# Shaping a nanobody against a bacterial CENP-V/GFA protein

The surface this nanobody covers is a stretch of β-strands, bordered by loops and helical segments, on a bacterial CENP-V/GFA domain-containing protein. It mixes charged side chains with aromatic and aliphatic ones.

Target sequence: MSESSIHGGCLCGAVTFEVEPPFKLMAHCHCSRCRKGTGTGHATNLAVDAGQLRWLSGEEAITRYELPTAKSFGKWFCSHCGCPVPRLRRGGKIMIVPAGSLDTAPPMSPTDHIFWGSRAPWGCASGGLPTHDEYPASW

Starting nanobody sequence: QVQLQESGGGLVQAGGSLRLSCAVSGILVSKNPVYWYRQAPGKQRELVAIISDKGIPEYADSAKGRFTISRDNTKNTVYLQMDNLKPEDTAVYYCNASTLTEGYWGQGTQVTVSS

Here is the predicted structure of the unmutated complex.
């Protein structure tokens, strides 16, 4: 079990945060919303309990967008540099943390490709991981 | 302490209108998004409308064109105007507000639309 928090932030440094252990969910999501939201072939996110994330600075610089046609999709980003930052999933219990926003590697690797059927035809994805039409049943 | 209190529900005939209110204390509706959800018996809770921290409304498909979300920053209150109500709109309506770290729910208000 990890004992230490991991720091993160946006590119310009205005928004900073830390994420406390445990780190149990990390996945590659290939849905069209994640592709549009990142501008890449997939998003790689951690999901943690909301209480595991602490904002350290720059909360006033966070812009929040929620997509009403999705079950739970939003885009939270630094208003200065546009970089994605952690977002609270609808329902208020789970924080979605962009893996690339972390300053150091979490003590885990992605375990799954989710929403695989929506993947970009030009995208590259690590092999050897289970693929799912949506979420794994074990989640 | 953050609290949300819905009001304005009741019994109405199909084609009628209701205005729901969500009175918020402990956080500002001018700085945090507020959502309206509904839950019919035996069904999952579903999103109806959102008003962003910037006051921009967004609607689920079931609500678009019939419902209007709005807010009064002076009263720290969010409203859901529901027009042309249908029996399918019968549900408990909940407001939800979100800070950067927590979501908060009201207790709900019943809307019943009779044919």
């Amino acid at each position: 079990m990890s004992e230490s928090s991991i720091h993160g932030g946006c590119l310009c440094g205005a928004v900073t945060f830390e994420v406390e252990p445990p780190f149990k969910l990390m996945a590659h999501c290939h849905c069209s919303r994640c592709r549009k939201g990142t501008g890449t072939g997939h998003a790689t996110n951690l999901a943690v309990d909301a209480g595991q994330l602490r904002w350290l600075s720059g909360e006033e610089a966070i812009t929040r967008y929620e997509l009403p046609t999705a079950k739970s999709f939003g885009k939270w980003f630094c208003s200065h540099c546009g970089c994605p930052v952690p977002r609270l999933r609808r329902g208020g219990k789970i924080m979605i943390v962009p893996a690339g926003s972390l300053d150091t590697a979490p003590p885990m690797s992605p375990t799954d490709h989710i929403f695989w059927g929506s993947r970009a035809p030009w995208g590259c994805a690590s092999g050897g991981l289970p693929t799912h039409d949506e979420y794994p049943a074990s989640w | 302490q953050v609290q949300l209190q819905e009001s304005g529900g009741g019994l109405v005939q199909a084609g009628g209108s209701l205005r729901l209110s969500c009175a918020v204390s402990g956080i500002l509706v001018s700085k945090n998004p507020v959502y309206w959800y509904r839950q019919a018996p035996g069904k999952q809770r579903e999103l109806v409308a959102i008003i962003s921290d910037k006051g921009i409304p967004e609607y689920a498909d079931s609500a678009k064109g019939r419902f209007t979300i709005s807010r009064d920053n002076t009263k720290n209150t969010v409203y859901l105007q529901m027009d042309n109500l249908k029996p399918e709109d019968t549900a408990v309506y909940y407001c939800n507000a979100s800070t950067l770290t927590e979501g908060y729910w009201g207790q709900g208000t019943q809307v019943t639309v009779s044919s």

Every structure and binding outcome here is a computational estimate, and none has been measured. Residues are numbered sequentially along each chain, without an antibody numbering scheme.

At the start, the binder's CDR1 loop meets target R64 and E66, while framework L47 and I50 in CDR2 lie against target P68. CDR3 reaches target W55, E59, I62, R64 and W76. Each mutant is built on, and compared with, the working design, meaning the best one so far.

## 1. Y35F

Problem: What follows when Y35F removes a hydroxyl group from the binder's CDR1?

Solution: Predicted binding is essentially unchanged. Phenylalanine rests against target E66 just as tyrosine does, which suggests that the ring supplies this contact and the hydroxyl adds little. The working design keeps Y35.

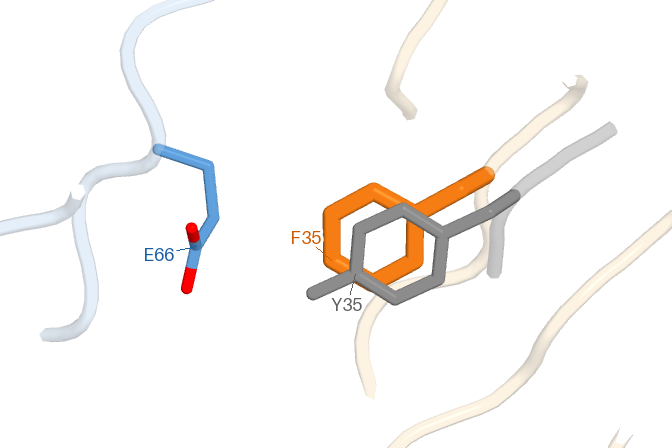
Y35F beside target E66, with the old side chain in gray, the new one in orange and target residues in blue. These views use one predicted model apiece and draw its polar contacts as dashes; only those that persist from model to model count as bonds in the text.

## 2. G103L

Problem: How does G103L, which gives a CDR3 glycine a branched hydrophobic side chain, affect the design?

Solution: The mutant is predicted to bind about as well as before. Glycine only grazes target L88 and G92, whereas leucine lies against L88, R90, G91 and G92. There is room for a side chain beside this target loop, but the added contact brings no clear benefit, and the swap is dropped.

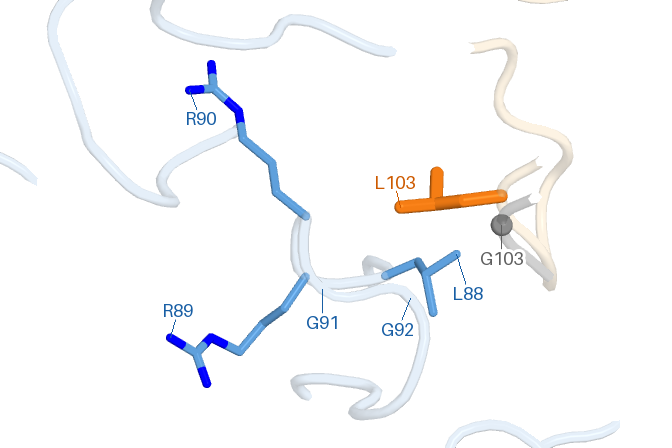
G103L with the target loop from L88 to G92.

## 3. N32Y

Problem: What is the effect of placing an aromatic ring in CDR1 with N32Y?

Solution: The swap is expected to reduce affinity. N32 forms a hydrogen bond with target R64, and with tyrosine the complex cannot be modelled reliably. The larger residue may fit poorly where a compact amide meets the arginine, though no dependable structure is available to show this. N32 stays.

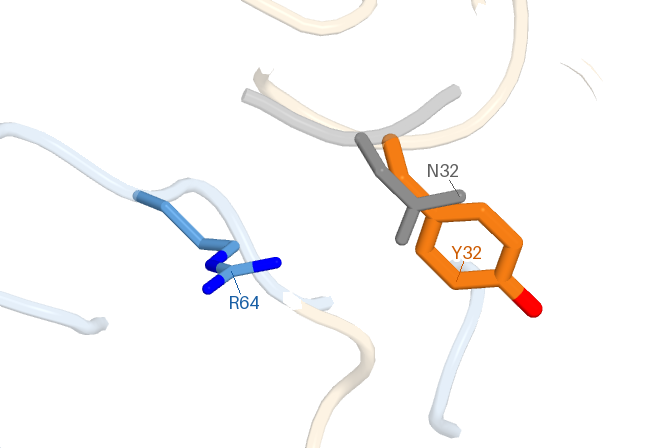
N32Y next to target R64.

## 4. P33F+T101S

Problem: How does the binder fare with P33F+T101S, which puts a phenyl ring in CDR1 and removes a methyl group from CDR3?

Solution: Predicted binding is improved. Proline touches only target R64, while phenylalanine spans R64 and E66, plausibly because a flat ring can cover the hydrocarbon parts of both charged side chains. Binder Y35 also gains contact with target R90.

S101 keeps threonine's faint contacts with target A50, W55, L88 and M95, losing the one with L53. This comparison cannot divide the credit between the swaps, and both enter the working design.

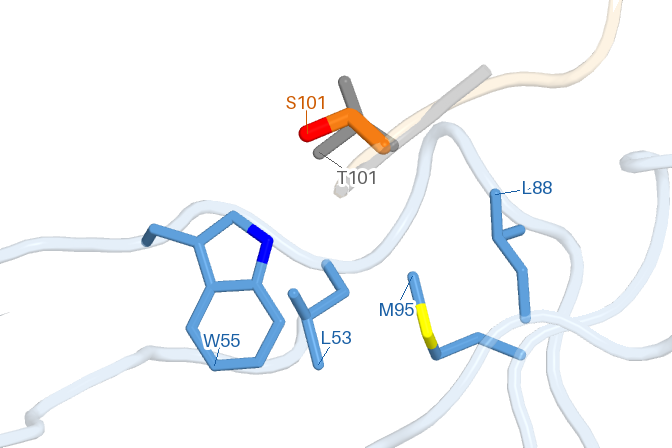
T101S among target L53, W55, L88 and M95.

## 5. S101E

Problem: What happens when S101E brings a negative charge into CDR3?

Solution: This mutant is a far poorer predicted binder. Serine sits lightly against target A50, W55, L88 and M95, and the glutamate version yields no trustworthy binding arrangement. Those neighbours are largely nonpolar, so a likely explanation is that a long, charged side chain would give up water without finding a compensating partner. Serine is retained.

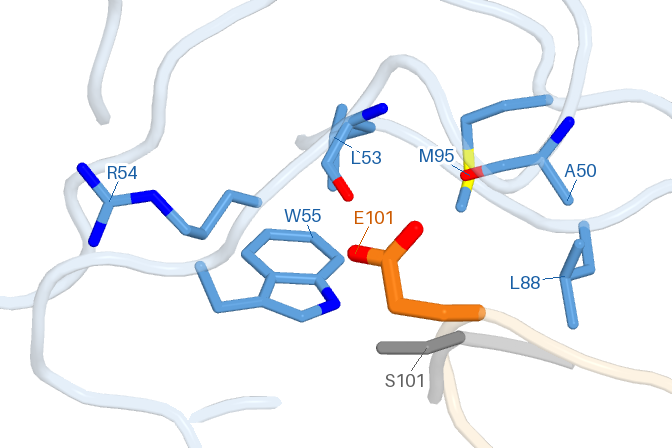
S101E, laid onto the earlier design's pose, with target A50, L53, R54, W55, L88 and M95.

## 6. S101G

Problem: And if S101G removes that CDR3 side chain altogether?

Solution: Predicted binding is reduced. Glycine brushes the same target residues as serine, A50, W55, L88 and M95, so the contacts do not explain the decline. Glycine's extra backbone freedom might make the loop harder to hold in place. The working design keeps S101.

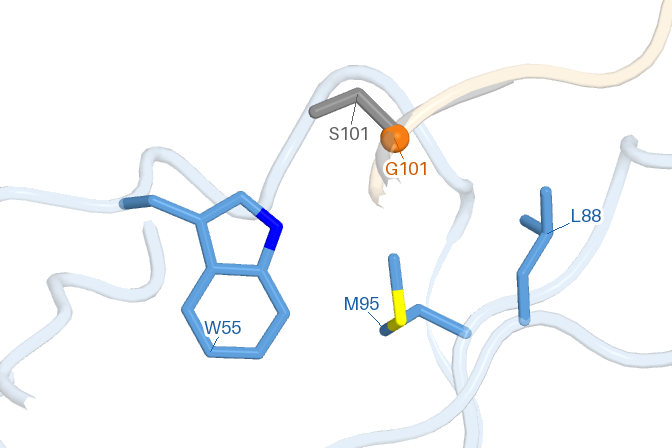
S101G near target W55, L88 and M95.

## 7. D53L+S101G

Problem: What does D53L+S101G do, pairing that glycine with a swap from acid to hydrophobe in CDR2?

Solution: The calculation strongly disfavors the pair. In the working design, binder D53 forms a salt bridge with target R64 and S101 lightly touches the patch around target W55, but the mutant cannot be placed with confidence. S101G alone causes a smaller decline, suggesting that D53L adds harm, probably because leucine cannot balance the arginine's charge. Neither swap is kept.

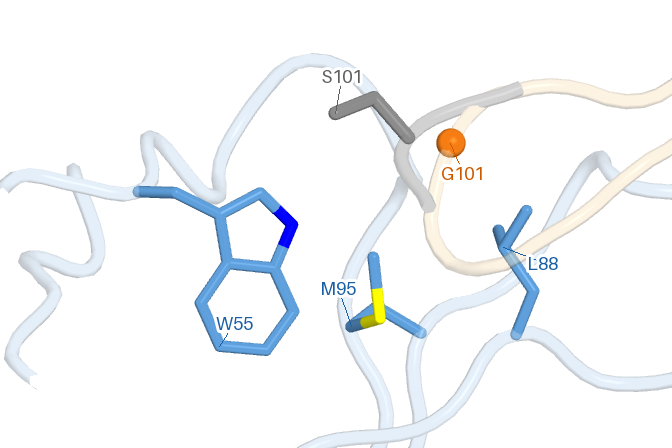
The S101G swap of this mutant, laid onto the earlier design's pose, with target W55, L88 and M95.

## 8. Y35Q

Problem: How does Y35Q, trading a CDR1 ring for a flexible amide, change the prediction?

Solution: The mutant is predicted to bind worse. Tyrosine now lies against target E66 and R90, while glutamine makes no consistent contact with the target. Together with the neutral result for Y35F, this suggests that the broad ring matters more here than a polar tip. Y35 remains.

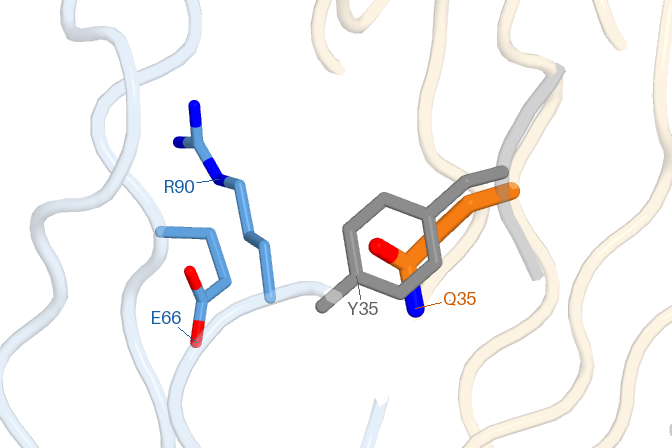
Y35Q with target E66 and R90.

## 9. L100Q

Problem: What comes of making a CDR3 leucine polar with L100Q?

Solution: Affinity is expected to fall. Leucine nestles among target W55, E59, I62, R64 and W76. Glutamine preserves the backbone hydrogen bond to W55, but its packing shrinks to the two tryptophans.

Binder S101 gains a hydrogen bond to target W55, yet the mutant still falls short. A site lined by tryptophans and isoleucine appears better suited to a branched hydrocarbon, and L100 stays.

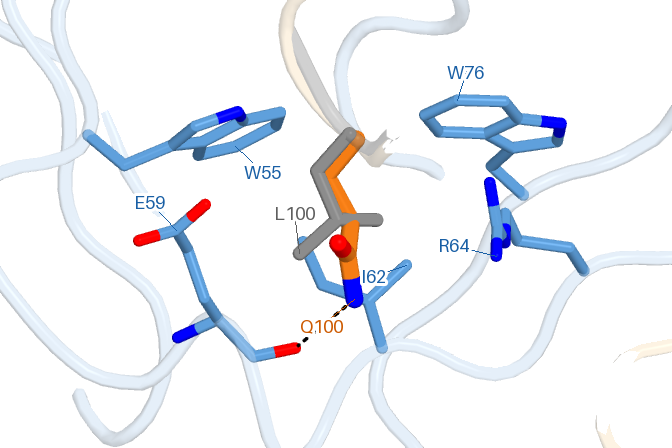
L100Q among target W55, E59, I62, R64 and W76.

## 10. I50F

Problem: What is the result of I50F, which replaces an aliphatic side chain in CDR2 with an aromatic one?

Solution: The swap is expected to enhance affinity. In the working design, isoleucine contacts only target P68, whereas phenylalanine reaches both P68 and E66. Aromatic faces often stack well against proline rings, which may explain the gain even though binder L47 loses its own contact with P68. F50 joins the working design.

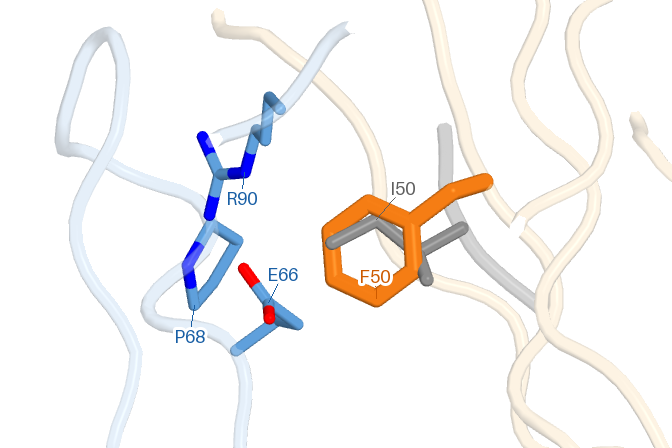
I50F with target E66, P68 and R90.

## 11. Y35N

Problem: How does the design respond to a short amide in CDR1, introduced by Y35N?

Solution: Predicted binding is greatly reduced. Tyrosine leans on target R90, but asparagine finds no lasting partner on the target. The backbone hydrogen bond from binder K31 to target R64 also disappears, hinting that losing the ring disturbs the seating of CDR1 more widely. The swap is discarded.

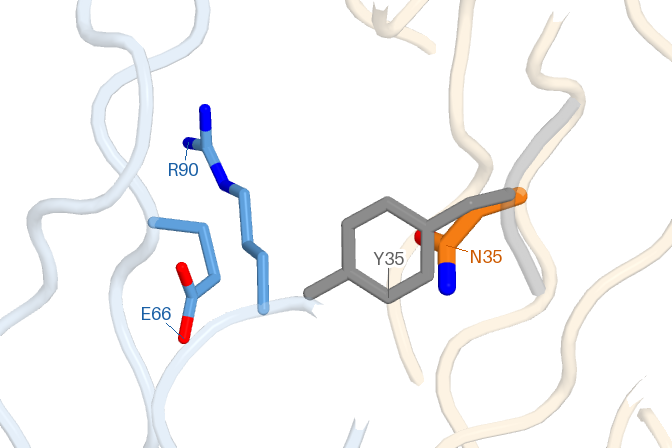
Y35N near target E66 and R90.

## 12. K31P+N32Q

Problem: What happens when K31P+N32Q alters two adjacent CDR1 residues?

Solution: The mutant is predicted to bind much worse. Beforehand, the K31 backbone forms a hydrogen bond with target R64, which N32 now only skims. Afterwards, no reliable model of the complex emerges. Proline restricts the backbone and glutamine lengthens the side chain, so either could upset the loop's fit, and their effects cannot be separated. Both are left out.

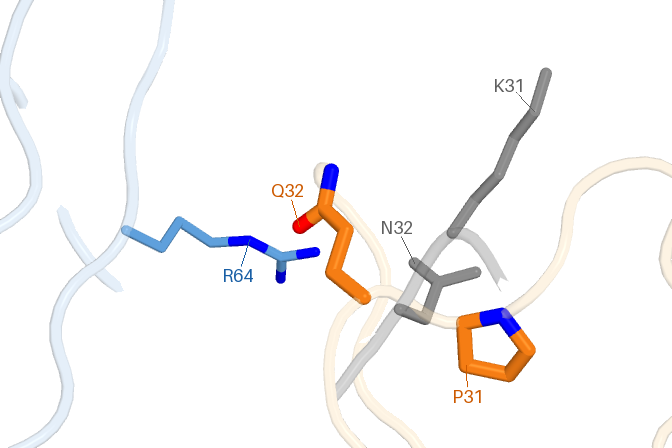
K31P+N32Q, laid onto the earlier design's pose, beside target R64.

## 13. Y35R

Problem: What does a positive charge in CDR1, supplied by Y35R, do to the design?

Solution: The result is a much poorer predicted binder. Arginine exchanges tyrosine's contact with target R90 for a salt bridge with target E66, and binder L47 regains target P68. However, binder S98 and T99 both lose their backbone hydrogen bonds to target R64.

The new charge pair seems to come at the expense of CDR3's hold on the target, showing why a swap must be judged across the whole interface. Y35 is kept.

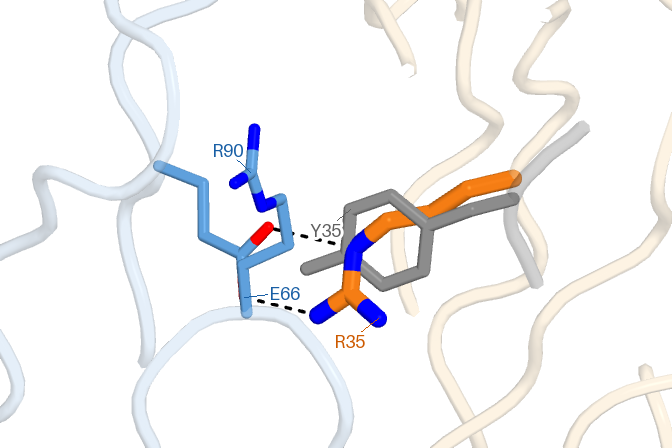
Y35R with target E66 and R90.

## 14. F33L

Problem: How does F33L, which keeps this CDR1 position hydrophobic but removes its ring, compare?

Solution: The calculation disfavors leucine. It touches target R64 and E66 just as phenylalanine does, so the identity of the partners does not account for the difference. A flat ring may cover them more closely or interact better with the arginine's charged group. F33 stays.

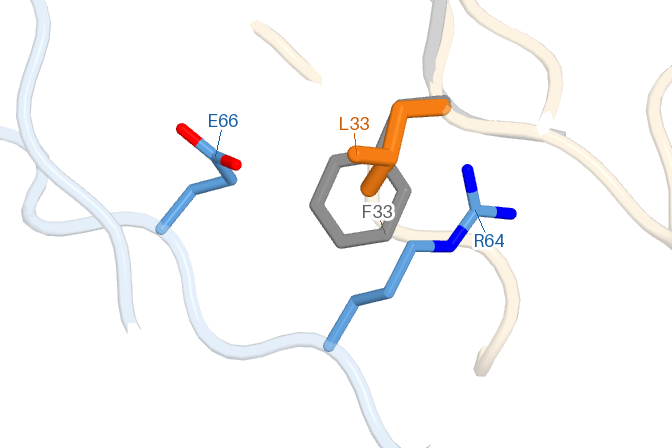
F33L against target R64 and E66.

## 15. F33V

Problem: What about a still smaller hydrophobe at the same position, F33V?

Solution: Predicted binding drops sharply. Where phenylalanine covers target R64 and E66, valine makes only glancing contact with R64. Binder Y35 picks up a hydrogen bond to target E66, but this does not rescue the mutant. Valine is probably too short to span the two residues, and it is not adopted.

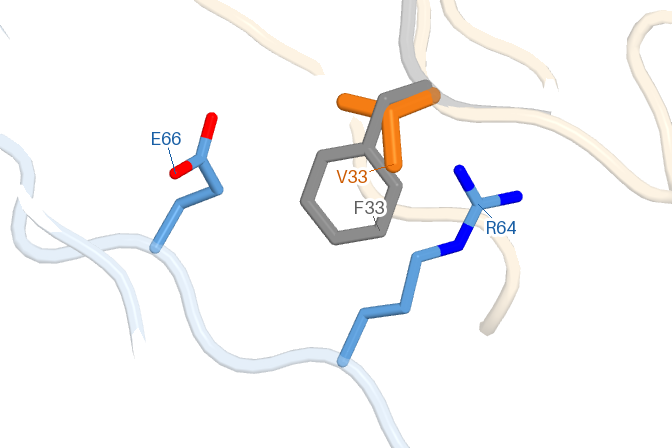
F33V near target R64 and E66.

## 16. F33P+Y35H

Problem: How does F33P+Y35H fare, restoring the original CDR1 proline and placing histidine nearby?

Solution: The pair is expected to reduce affinity. Proline keeps contact with target R64 but loses E66, and histidine trades tyrosine's contact with target R90 for a hydrogen bond to E66. Binder N32 also recovers its hydrogen bond to target R64. These polar gains apparently fail to replace the packing of the larger rings, although neither swap can be blamed alone. The working design is unaltered.

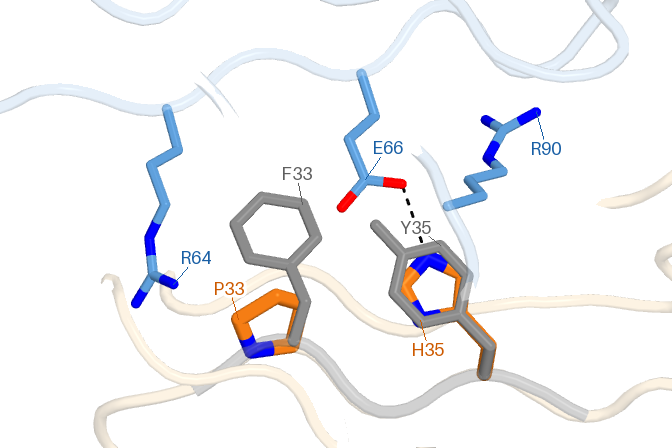
F33P+Y35H with target R64, E66 and R90.

## 17. F33N+G103N

Problem: What is the net effect of F33N+G103N, which puts asparagine in both CDR1 and CDR3?

Solution: Predicted binding is about the same. N33 has only slight contact with target R64 and E66, which phenylalanine covers well. In the working design, G103 makes a backbone-to-backbone hydrogen bond with target G92. N103 instead forms hydrogen bonds with the backbone of target R89, G91 and G92 and rests against G91, while binder S101 gains a hydrogen bond to target W55.

A gain in CDR3 may be offsetting a loss in CDR1, but neither swap is tested alone. Neither is carried forward.

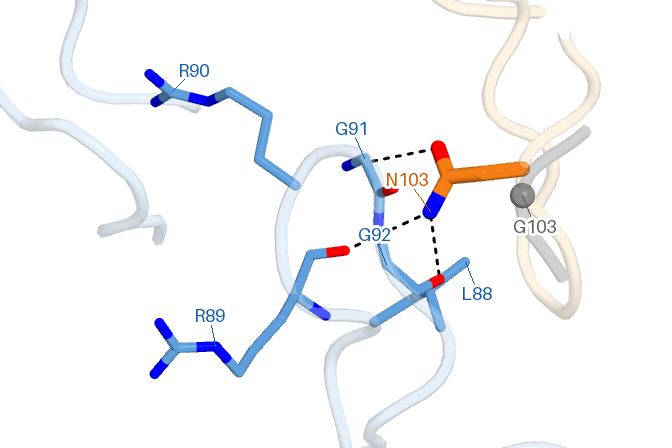
G103N beside the target loop from L88 to G92.

## 18. G103S

Problem: What does G103S, adding a small hydroxyl-bearing side chain to CDR3, do?

Solution: The mutant is predicted to bind better. Glycine's backbone hydrogen bond with target G92 gives way to serine resting against target G91, and binder S101 gains a hydrogen bond to target W55. Since the bulkier leucine makes no difference in the starting design, the benefit may come from settling CDR3 into a better shape more than from added surface. S103 enters the working design.

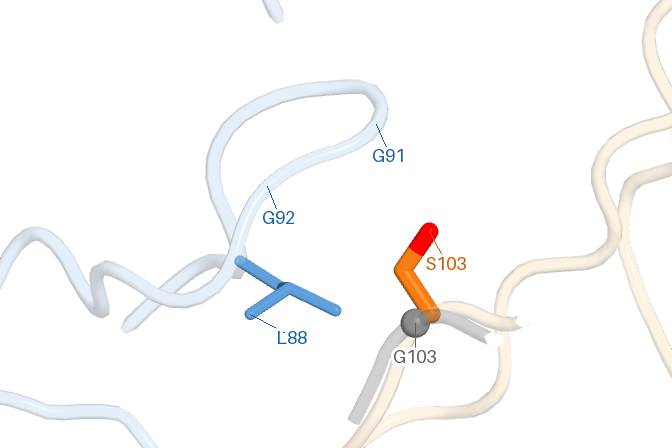
G103S with target L88, G91 and G92.

## The resulting design

The best design carries P33F+I50F+T101S+G103S. It is predicted to bind far better than the starting nanobody, and its interface is modelled with confidence.

Final nanobody sequence: QVQLQESGGGLVQAGGSLRLSCAVSGILVSKNFVYWYRQAPGKQRELVAFISDKGIPEYADSAKGRFTISRDNTKNTVYLQMDNLKPEDTAVYYCNASTLSESYWGQGTQVTVSS

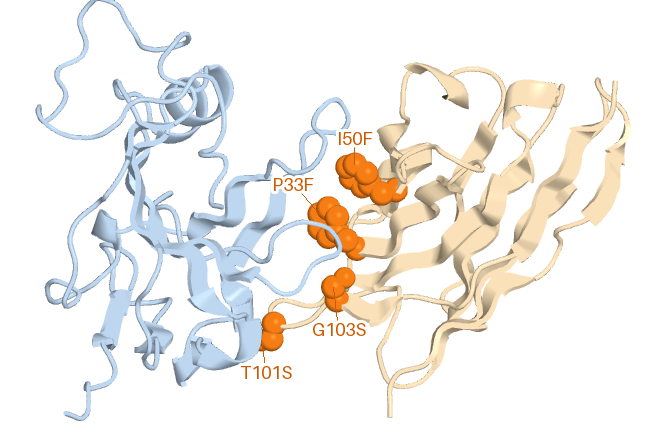
The whole final complex, with the target in pale blue, the binder in pale orange and the side chains that differ from the start as orange spheres.

## What the predictions favor for this target

Target R64 is the hub of the modelled interface. It forms hydrogen bonds with the backbones of binder K31, S98 and T99 and a salt bridge with binder D53. The predictions favor preserving this network, including the acid at 53 and the original K31 and N32.

Aromatic rings are favored at binder positions 33, 35 and 50. F33 covers target R64 and E66, F50 covers E66 and P68, and Y35 meets R90. Binder L47 and E58 add contact with target P68, and binder Y37 with target R90.

In CDR3, the calculation prefers hydrophobic leucine at 100, set among target W55, I62 and W76. Small serines suit 101, which forms a hydrogen bond with target W55, and 103, which joins binder W105 against target G91.

The swaps to avoid, by these predictions, are glutamate or glycine at 101, glutamine at 100, tyrosine at 32, aliphatic replacements for F33, and amides or arginine at 35. A new hydrogen bond or salt bridge to target E66 brings no predicted gain in any mutant that gives up a ring at 33 or 35.